The starting design is a 116-residue nanobody that sits against a helix and nearby loops of its target, an Asp23/Gls24 family envelope stress response protein from Mollicutes. All structures and changes in binding described here come from computation, not experiment.

Target sequence: MFFVSTIDEFVVQTIREAVITVPGVVGLANFSANNKKDLSTNDIHKAIEFVIDKNIQHFKIHVILLYGVNILDILKEIQIRIKYELEKNFKNNIEHKVDVIVEDLI

Starting nanobody, numbered sequentially rather than by an antibody scheme: QVQLQESGGGLVQAGGSLRLSCVASGRLSDSTSMVWFRQAPGKERKFVAAIKQERTKYAESVKGRFTISRDNAKNTVHLQMNSLKPEDTAVYYCHSKDRLTAEEYWGKGTQVTVSS

In silico complex, binder last:
């Protein structure tokens, strides 16, 4: 049986603020949405996936970006901010893997 | 094991104030975050405010109106709610999580109703 460790709510909300303030991020995306009408979300729990397996933390976040921006720079900035917040809140010896999924450009 | 009990809910006119309390029984370190959520009828549960040690976070919809605070001596967290709006009507839940087991603790909730 696998235990899925969940992130402290304070940390989750800190991550949300850090991501939505990156220039070029329009908002968060609901990864379970069935249509574009429901894609945008203000609930970070619908936009993140987090799994710890042994010593690797795998964090995924789904976003909507502004059309015409430098996507790679924005993705790197998001990864940096999330990794920083995760490393601040977890012990040494845990590897953090952060994936940023772009669900739409608008 | 931790048990959480909310109190302080009630009926208040728009523009009024209420102070919610959440009392924890059992062990809670000051490094454990305490969180308020709320749920309006037919809606999903939403984040309101959190406190961890001296740091606080707020939902955008309540910033400047709500203040979360902690009294470690009484093992209690408070939510001061000012300038209440009908949109704040909901059941308010206190929440914490065991750091080691990832087990979640929820109170039974306290009803806040804001009339126009």
């Amino acid at each position: 049986m696998f235990f899925v460790s969940t992130i402290d709510e304070f940390v989750v909300q800190t991550i949300r603020e850090a991501v939505i303030t990156v220039p070029g991020v329009v908002g968060l995306a609901n990864f379970s949405a069935n249509n574009k009408k429901d894609l945008s979300t203000n609930d970070i729990h619908k936009a993140i996936e987090f799994v710890i397996d042994k010593n690797i933390q795998h964090f995924k976040i789904h976003v909507i970006l502004l059309y015409g921006v430098n996507i790679l720079d924005i993705l790197k900035e998001i990864q940096i901010r999330i990794k920083y917040e995760l490393e601040k809140n977890f012990k040494n010896n845990i590897e953090h893997k952060v994936d940023v999924i772009v669900e739409d450009l608008i | 094991q931790v048990q959480l009990q909310e109190s302080g809910g009630g009926l208040v006119q728009a523009g009024g104030s209420l102070r919610l309390s959440c009392v924890a029984s059992g062990r809670l370190s000051d490094s454990t975050s305490m969180v308020w959520f709320r749920q309006a009828p037919g809606k999903e549960r939403k984040f309101v405010a959190a406190i961890k040690q001296e740091r606080t976070k707020y939902a955008e919809s309540v910033k400047g109106r709500f203040t979360i605070s902690r009294d470690n001596a009484k093992n209690t967290v408070h939510l001061q709610m000012n300038s209440l709006k009908p949109e704040d009507t909901a059941v308010y839940y206190c929440h914490s999580k065991d750091r080691l087991t990832a087990e979640e603790y929820w109170g039974k909730g306290t009803q806040v109703t804001v009339s126009s």

Binder V35, F37 and F47 rest against target E9, while A50, K52, R55 and K57 of CDR2 gather around target F10 on the same helix. Binder K57 also forms a salt bridge with target E17. In the loop before that helix, target D8 hydrogen-bonds to S33 of CDR1, and target T6 meets K97 of CDR3. This design is the first template, and each mutant is compared with the template current at the time.

With Y to W at position 58 and K to G at position 97, predicted affinity decreases. In the template, binder Y58 grazes target R16 and E17, and K97 lies against target T6. Glycine leaves no side chain to cover T6, but the mutant cannot be placed reliably, so the cause is uncertain.

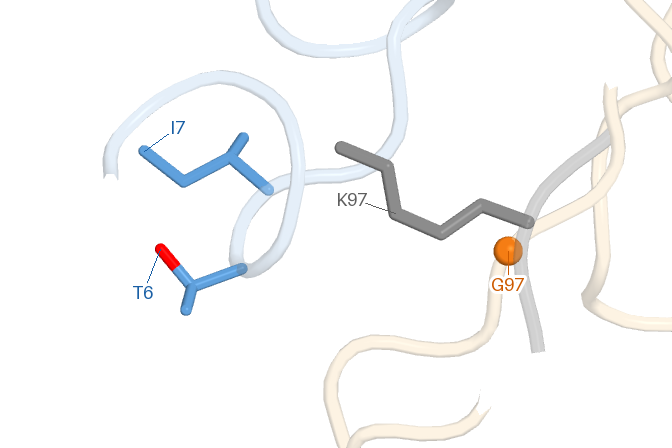
K to G at position 97 near target T6 and I7, with the old side chain gray, the new one orange and target residues blue. In every panel, a dashed line is a polar contact in that particular model; only those that persist from model to model count as bonds in the text.

Combining A to P at position 50 with K to R at position 57 is predicted to be damaging. Both CDR2 positions touch target F10 in the template. Proline may distort the backbone there, although the model offers no dependable pose to show it.

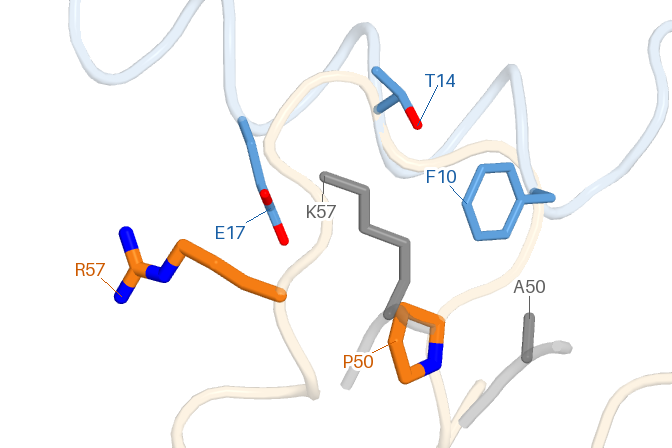
The edits at positions 50 and 57, overlaid on the earlier pose near target F10, T14 and E17.

A mutant carrying Y to F at position 58 and K to F at position 97 is predicted to bind far more tightly. Binder F58 makes no lasting contact, but F97 reaches target D8 as well as T6. Binder R99 gains contacts with target V11 and F90 and a hydrogen bond to the L86 backbone, while A50 loses its packing against target F10. The ring at 97 may help seat CDR3, though neither edit is tested alone. This mutant becomes the template.

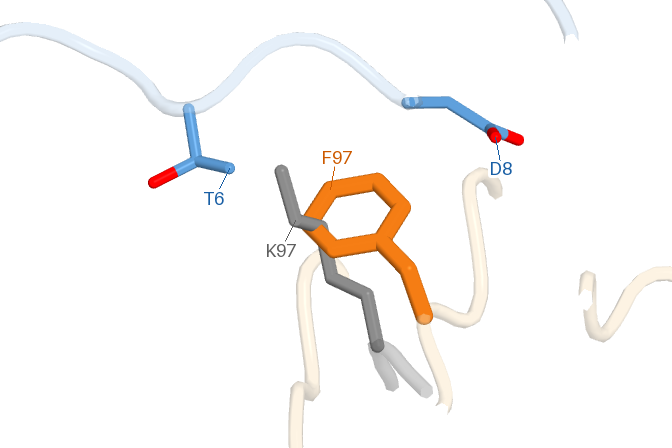
K to F at position 97 beside target T6 and D8, with the old binder overlaid on the new pose.

The pairing of I to M at position 51 and F to Y at position 97 leaves predicted affinity about the same. Binder residue 51 only brushes target F10 in either form. Y97 stays against target D8 and hydrogen-bonds to the T6 backbone, but binder R99 trades its contacts with target V11, L86 and F90 for one with N89. Either ring appears to fit, and the template keeps F97.

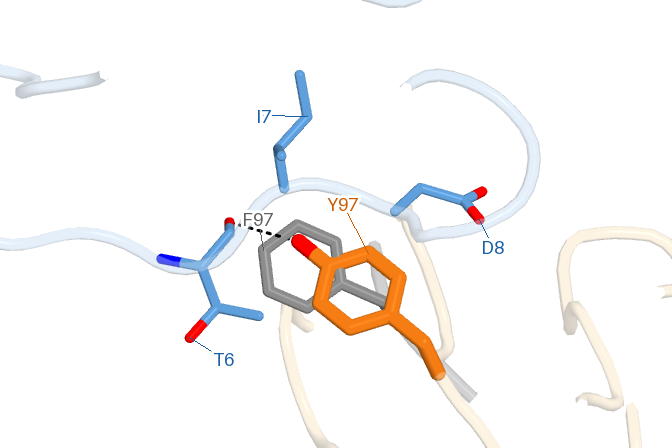
F to Y at position 97 beside target T6, I7 and D8.

Together, I to S at position 51 and L to H at position 100 are predicted to be tolerated, with no clear gain. Binder S51 remains marginal to target F10. H100 gives up the leucine's contacts with target F90 and N92, and binder R99 loses its hold on target V11, L86 and F90. The contacts do not explain why this costs so little, and neither edit is kept.

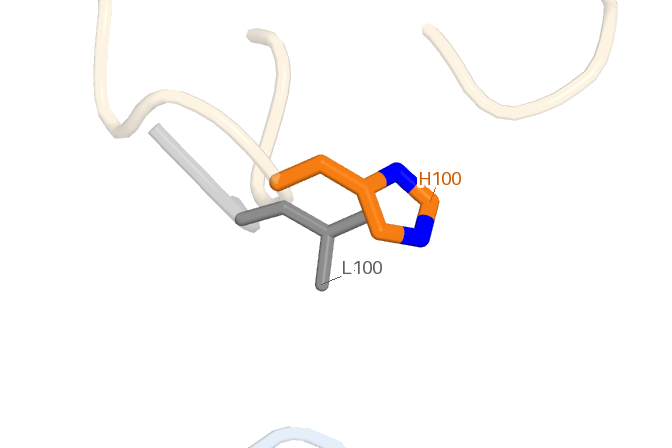
L to H at position 100, with the old binder overlaid on the new pose and no target residue close enough to draw.

Predicted affinity decreases sharply with V to R at position 35 and F to V at position 97. No reliable pose emerges. Arginine might seem a natural partner for target E9, but it may be too long for the space that binder V35 fills. Valine at 97 also removes the ring covering target T6 and D8.

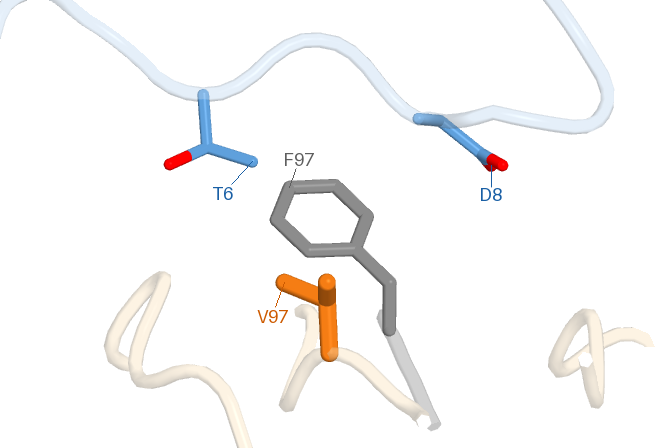
F to V at position 97, overlaid on the earlier pose near target T6 and D8.

The mutant with V to N at position 35 and L to Q at position 100 is predicted to bind much more weakly. Polar amides replace nonpolar side chains that touch target E9 and target F90 and N92, respectively. The resulting pose is uncertain, but the earlier tolerance of histidine at 100 casts more suspicion on position 35.

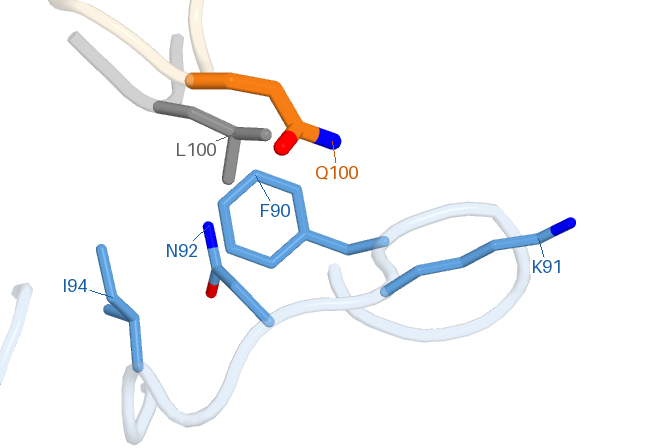
L to Q at position 100 near target F90, K91, N92 and I94.

Introducing V to Y at position 35 and R to V at position 99 is predicted to be severely damaging. In the template, binder R99 lies along target D8, V11 and F90 and hydrogen-bonds to H96 and the L86 backbone. Valine lacks both that reach and those donors, and tyrosine may crowd target E9. Without a trustworthy pose, both explanations remain inferences.

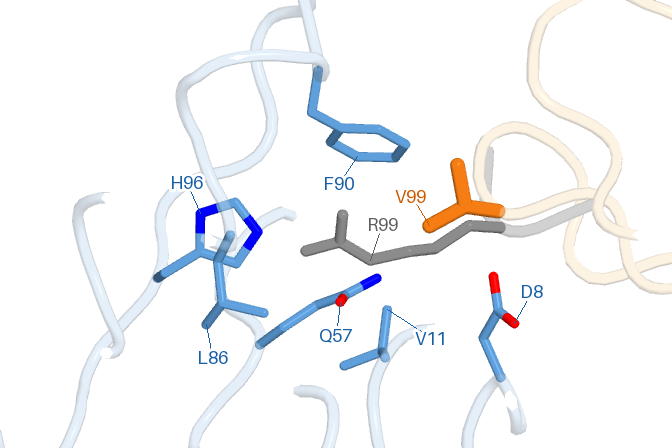
R to V at position 99, overlaid on the earlier pose near target D8, V11, L86, F90 and H96.

For V to T at position 35 with K to R at position 57, predicted affinity decreases. Threonine has nearly the shape of valine, yet it only skims target E9. Binder R57 hydrogen-bonds to target T14 and forms its salt bridge with E85 instead of E17, which binder K63 takes up. Binder R99 loses its bond to target L86, and L100 leaves target F90. The new polar contacts apparently do not offset these losses.

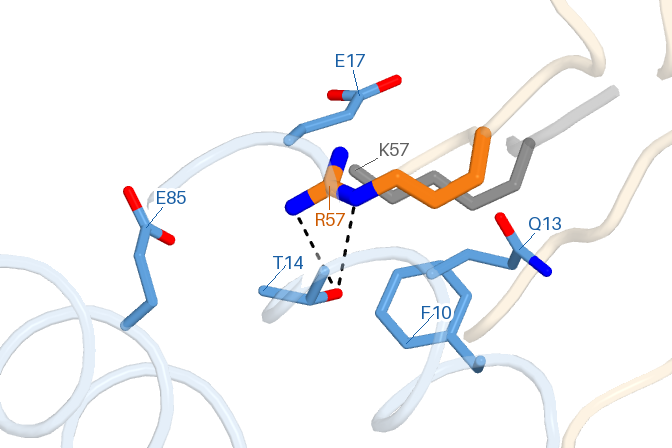
K to R at position 57 among target F10, Q13, T14, E17 and E85.

A large decrease in predicted affinity follows S to N at position 33 and T to R at position 56. Binder S33 hydrogen-bonds to target D8 in the template, whereas T56 is peripheral to target F10. The larger asparagine may not fit that bond's geometry, but the mutant's placement is too uncertain to tell.

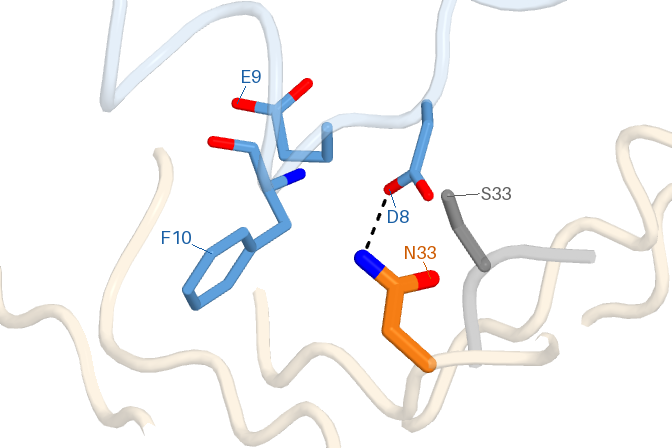
S to N at position 33 near target D8, E9 and F10.

With L to I at position 28 and K to R at position 52, predicted affinity increases. Binder residue 28 has no persistent target contact before or after, and R52 lies against target F10 as the lysine does. Arginine's flat guanidinium group may suit the aromatic ring, but the contacts show no clear reason for the gain. Both edits enter the template.

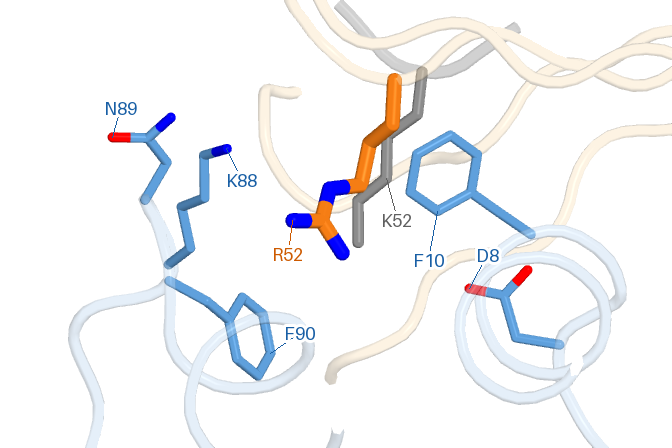
K to R at position 52 near target D8, F10, K88, N89 and F90.

The mutant with R to K at position 52 and K to S at position 57 is predicted to bind more weakly. Binder K52 keeps target F10 and adds polar bonds to D8 and N89. The short S57 no longer covers target F10, Q13 and T14, and it meets E17 through a hydrogen bond instead of a salt bridge. The pose shifts, drawing binder F97 off target T6 and I7 and R99 off target V11, which may outweigh the added bonds.

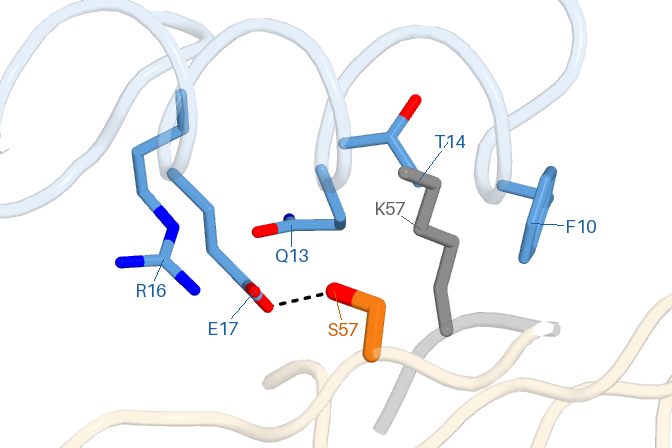
K to S at position 57 near target F10, Q13, T14 and E17.

When V to P at position 35 accompanies K to Q at position 57, predicted affinity decreases steeply. Binder P35 still touches target E9. Q57 retains target F10 and Q13 but loses T14, and its link to E17 becomes a hydrogen bond. In the shifted pose, binder R55, F97 and R99 lose contacts with target E85, D8 and V11, respectively. Proline may disturb the strand that supports this face of the nanobody.

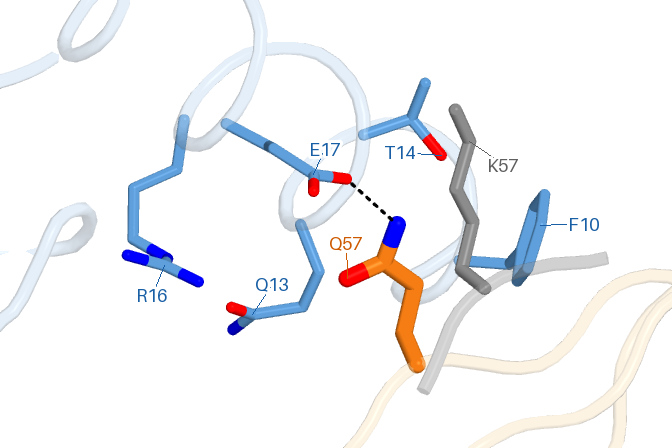
K to Q at position 57 near target F10, Q13, T14 and E17.

The combination of R to D at position 52 and L to V at position 100 is predicted to be damaging. Binder D52 still meets target F10 but brings negative charge to an acidic region, and the shorter V100 disengages from target F90 and N92. As the pose moves, binder R99 leaves target V11 and pairs with D8. Binder R55 loses its salt bridge to target E85, and F97 slips off target T6.

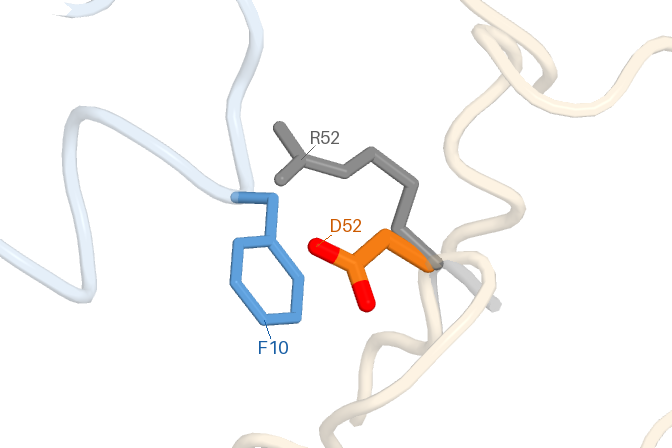
R to D at position 52 beside target F10, with the old binder overlaid on the new pose.

Predicted affinity is essentially unchanged by R to I at position 52 and K to I at position 57. Both isoleucines contact target F10, and I57 also spans Q13, T14 and E17. The pose shifts, and binder K63 supplies the salt bridge to target E17, while R55 loses target E85 and R99 loses target V11 and L86. Nonpolar coverage thus appears able to stand in for charge at 52 and 57. The template is retained.

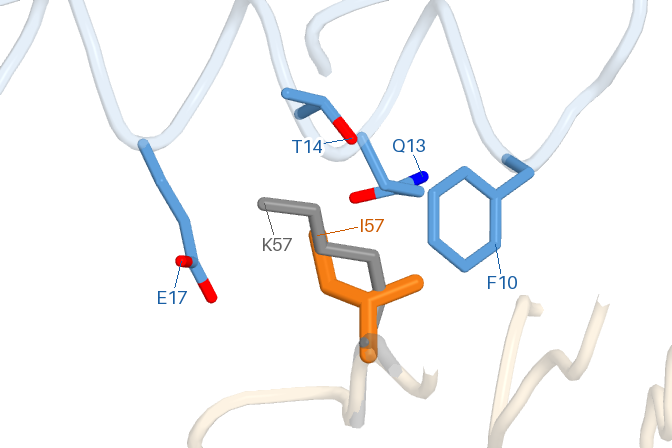
K to I at position 57 along target F10, Q13, T14 and E17.

A mutant with R to L at position 52 and K to R at position 57 is predicted to bind about as tightly as the template. Binder L52 touches target F10 and F90, although L100 loses the latter. R57 keeps the lysine's contacts and adds a hydrogen bond to target T14 and a salt bridge to E85. Its neutral showing here suggests that the partner edits contribute to the earlier losses with R57. Neither edit is adopted.

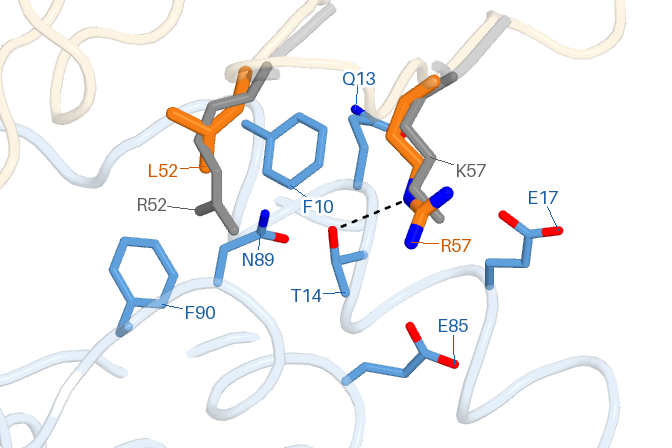
The edits at positions 52 and 57 near target F10, T14, E17, E85 and F90.

Making S to T at position 31 and A to G at position 102 is predicted to be advantageous. Binder T31 settles against target F90, which serine only grazes, plausibly through its extra methyl group. Residue 102 stays clear of the target, though glycine could let CDR3 adjust. Binder R52 gains a hydrogen bond to the backbone of target K88, R55 rests against K88, and L100 reaches target I94. Both edits are carried into the template.

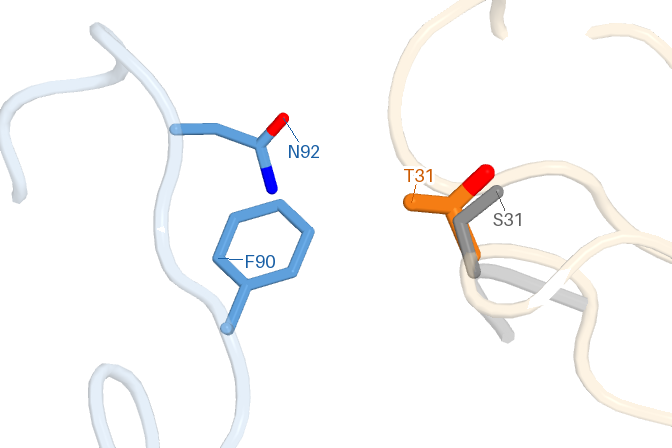
S to T at position 31 near target F90 and N92.

With T to W at position 31 and S to N at position 33, the mutant is predicted to bind far more weakly. Tryptophan may overfill the space beside target F90, and asparagine again replaces the serine bonded to target D8. No credible pose is found. Both mutants containing N33 fare poorly, but neither isolates it.

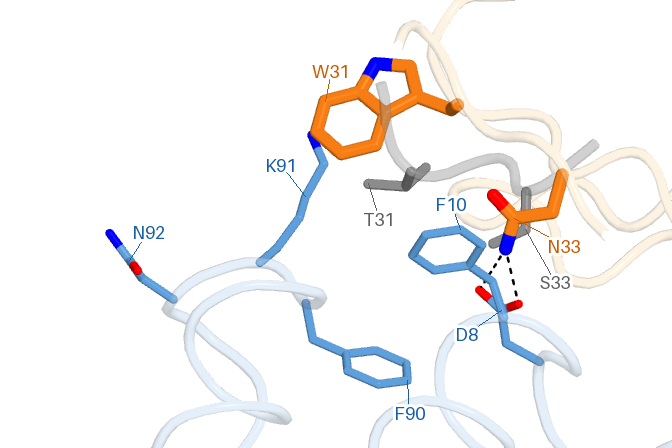
The edits at positions 31 and 33 near target D8, F10, F90 and N92.

Pairing A to S at position 50 with R to H at position 99 is predicted to be strongly damaging. Binder residue 50 remains at the fringe of target F10. H99 touches target F90 and hydrogen-bonds to D8, but loses V11, L86 and H96, probably because it is too short. Binder T31 also leaves target F90, and R52 and R55 lose hydrogen bonds to the backbone of target K88 and E85, respectively.

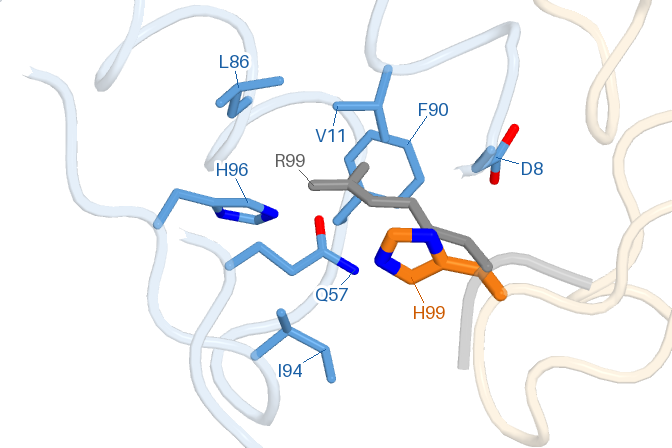
R to H at position 99 near target D8, V11, L86, F90 and H96.

The best design is therefore the template carrying I28, T31, R52, F58, F97 and G102. It has a confidently modelled interface and is predicted to bind far more tightly than the start.

Final sequence: QVQLQESGGGLVQAGGSLRLSCVASGRISDTTSMVWFRQAPGKERKFVAAIRQERTKFAESVKGRFTISRDNAKNTVHLQMNSLKPEDTAVYYCHSFDRLTGEEYWGKGTQVTVSS

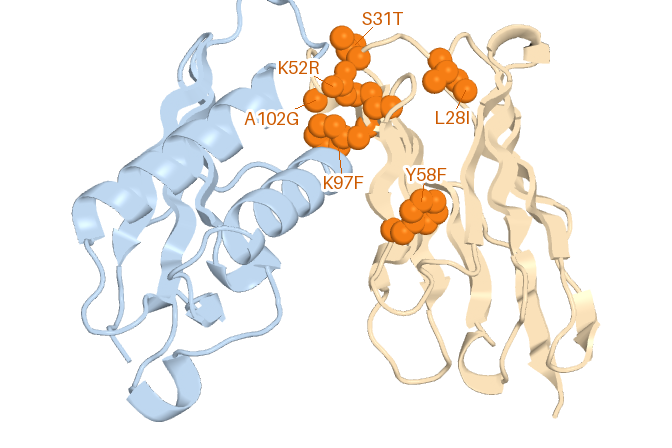
The final complex, with the target pale blue, the binder pale orange and side chains that differ from the start as orange spheres.

Because every mutant carries paired edits, preferences at single positions are inferred. The predictions favor an aromatic ring at binder position 97, over target T6, I7 and D8, and arginine at 99, long enough to reach target V11, L86, F90 and H96. They favor small side chains in CDR1: threonine at 31 against target F90, serine at 33 bonded to D8, and valine at 35 against E9, supported by framework F37 and F47. Around target F10, arginine at 52 and lysine at 57 serve well, though isoleucine at both, or leucine with arginine, is tolerated. Binder R55 ties CDR2 to target E85 and K88, and L100 covers target N92 and I94 but seems less critical.

The predictions disfavor every tested replacement of V35, even the arginine that would complement target E9 in charge. They also argue against enlarging S33, shortening R99 or removing the ring at 97, and more tentatively against tryptophan at 31, proline at 50, an acid at 52, and serine or glutamine at 57. On this partly acidic surface, they favor close fit over simply adding polar bonds.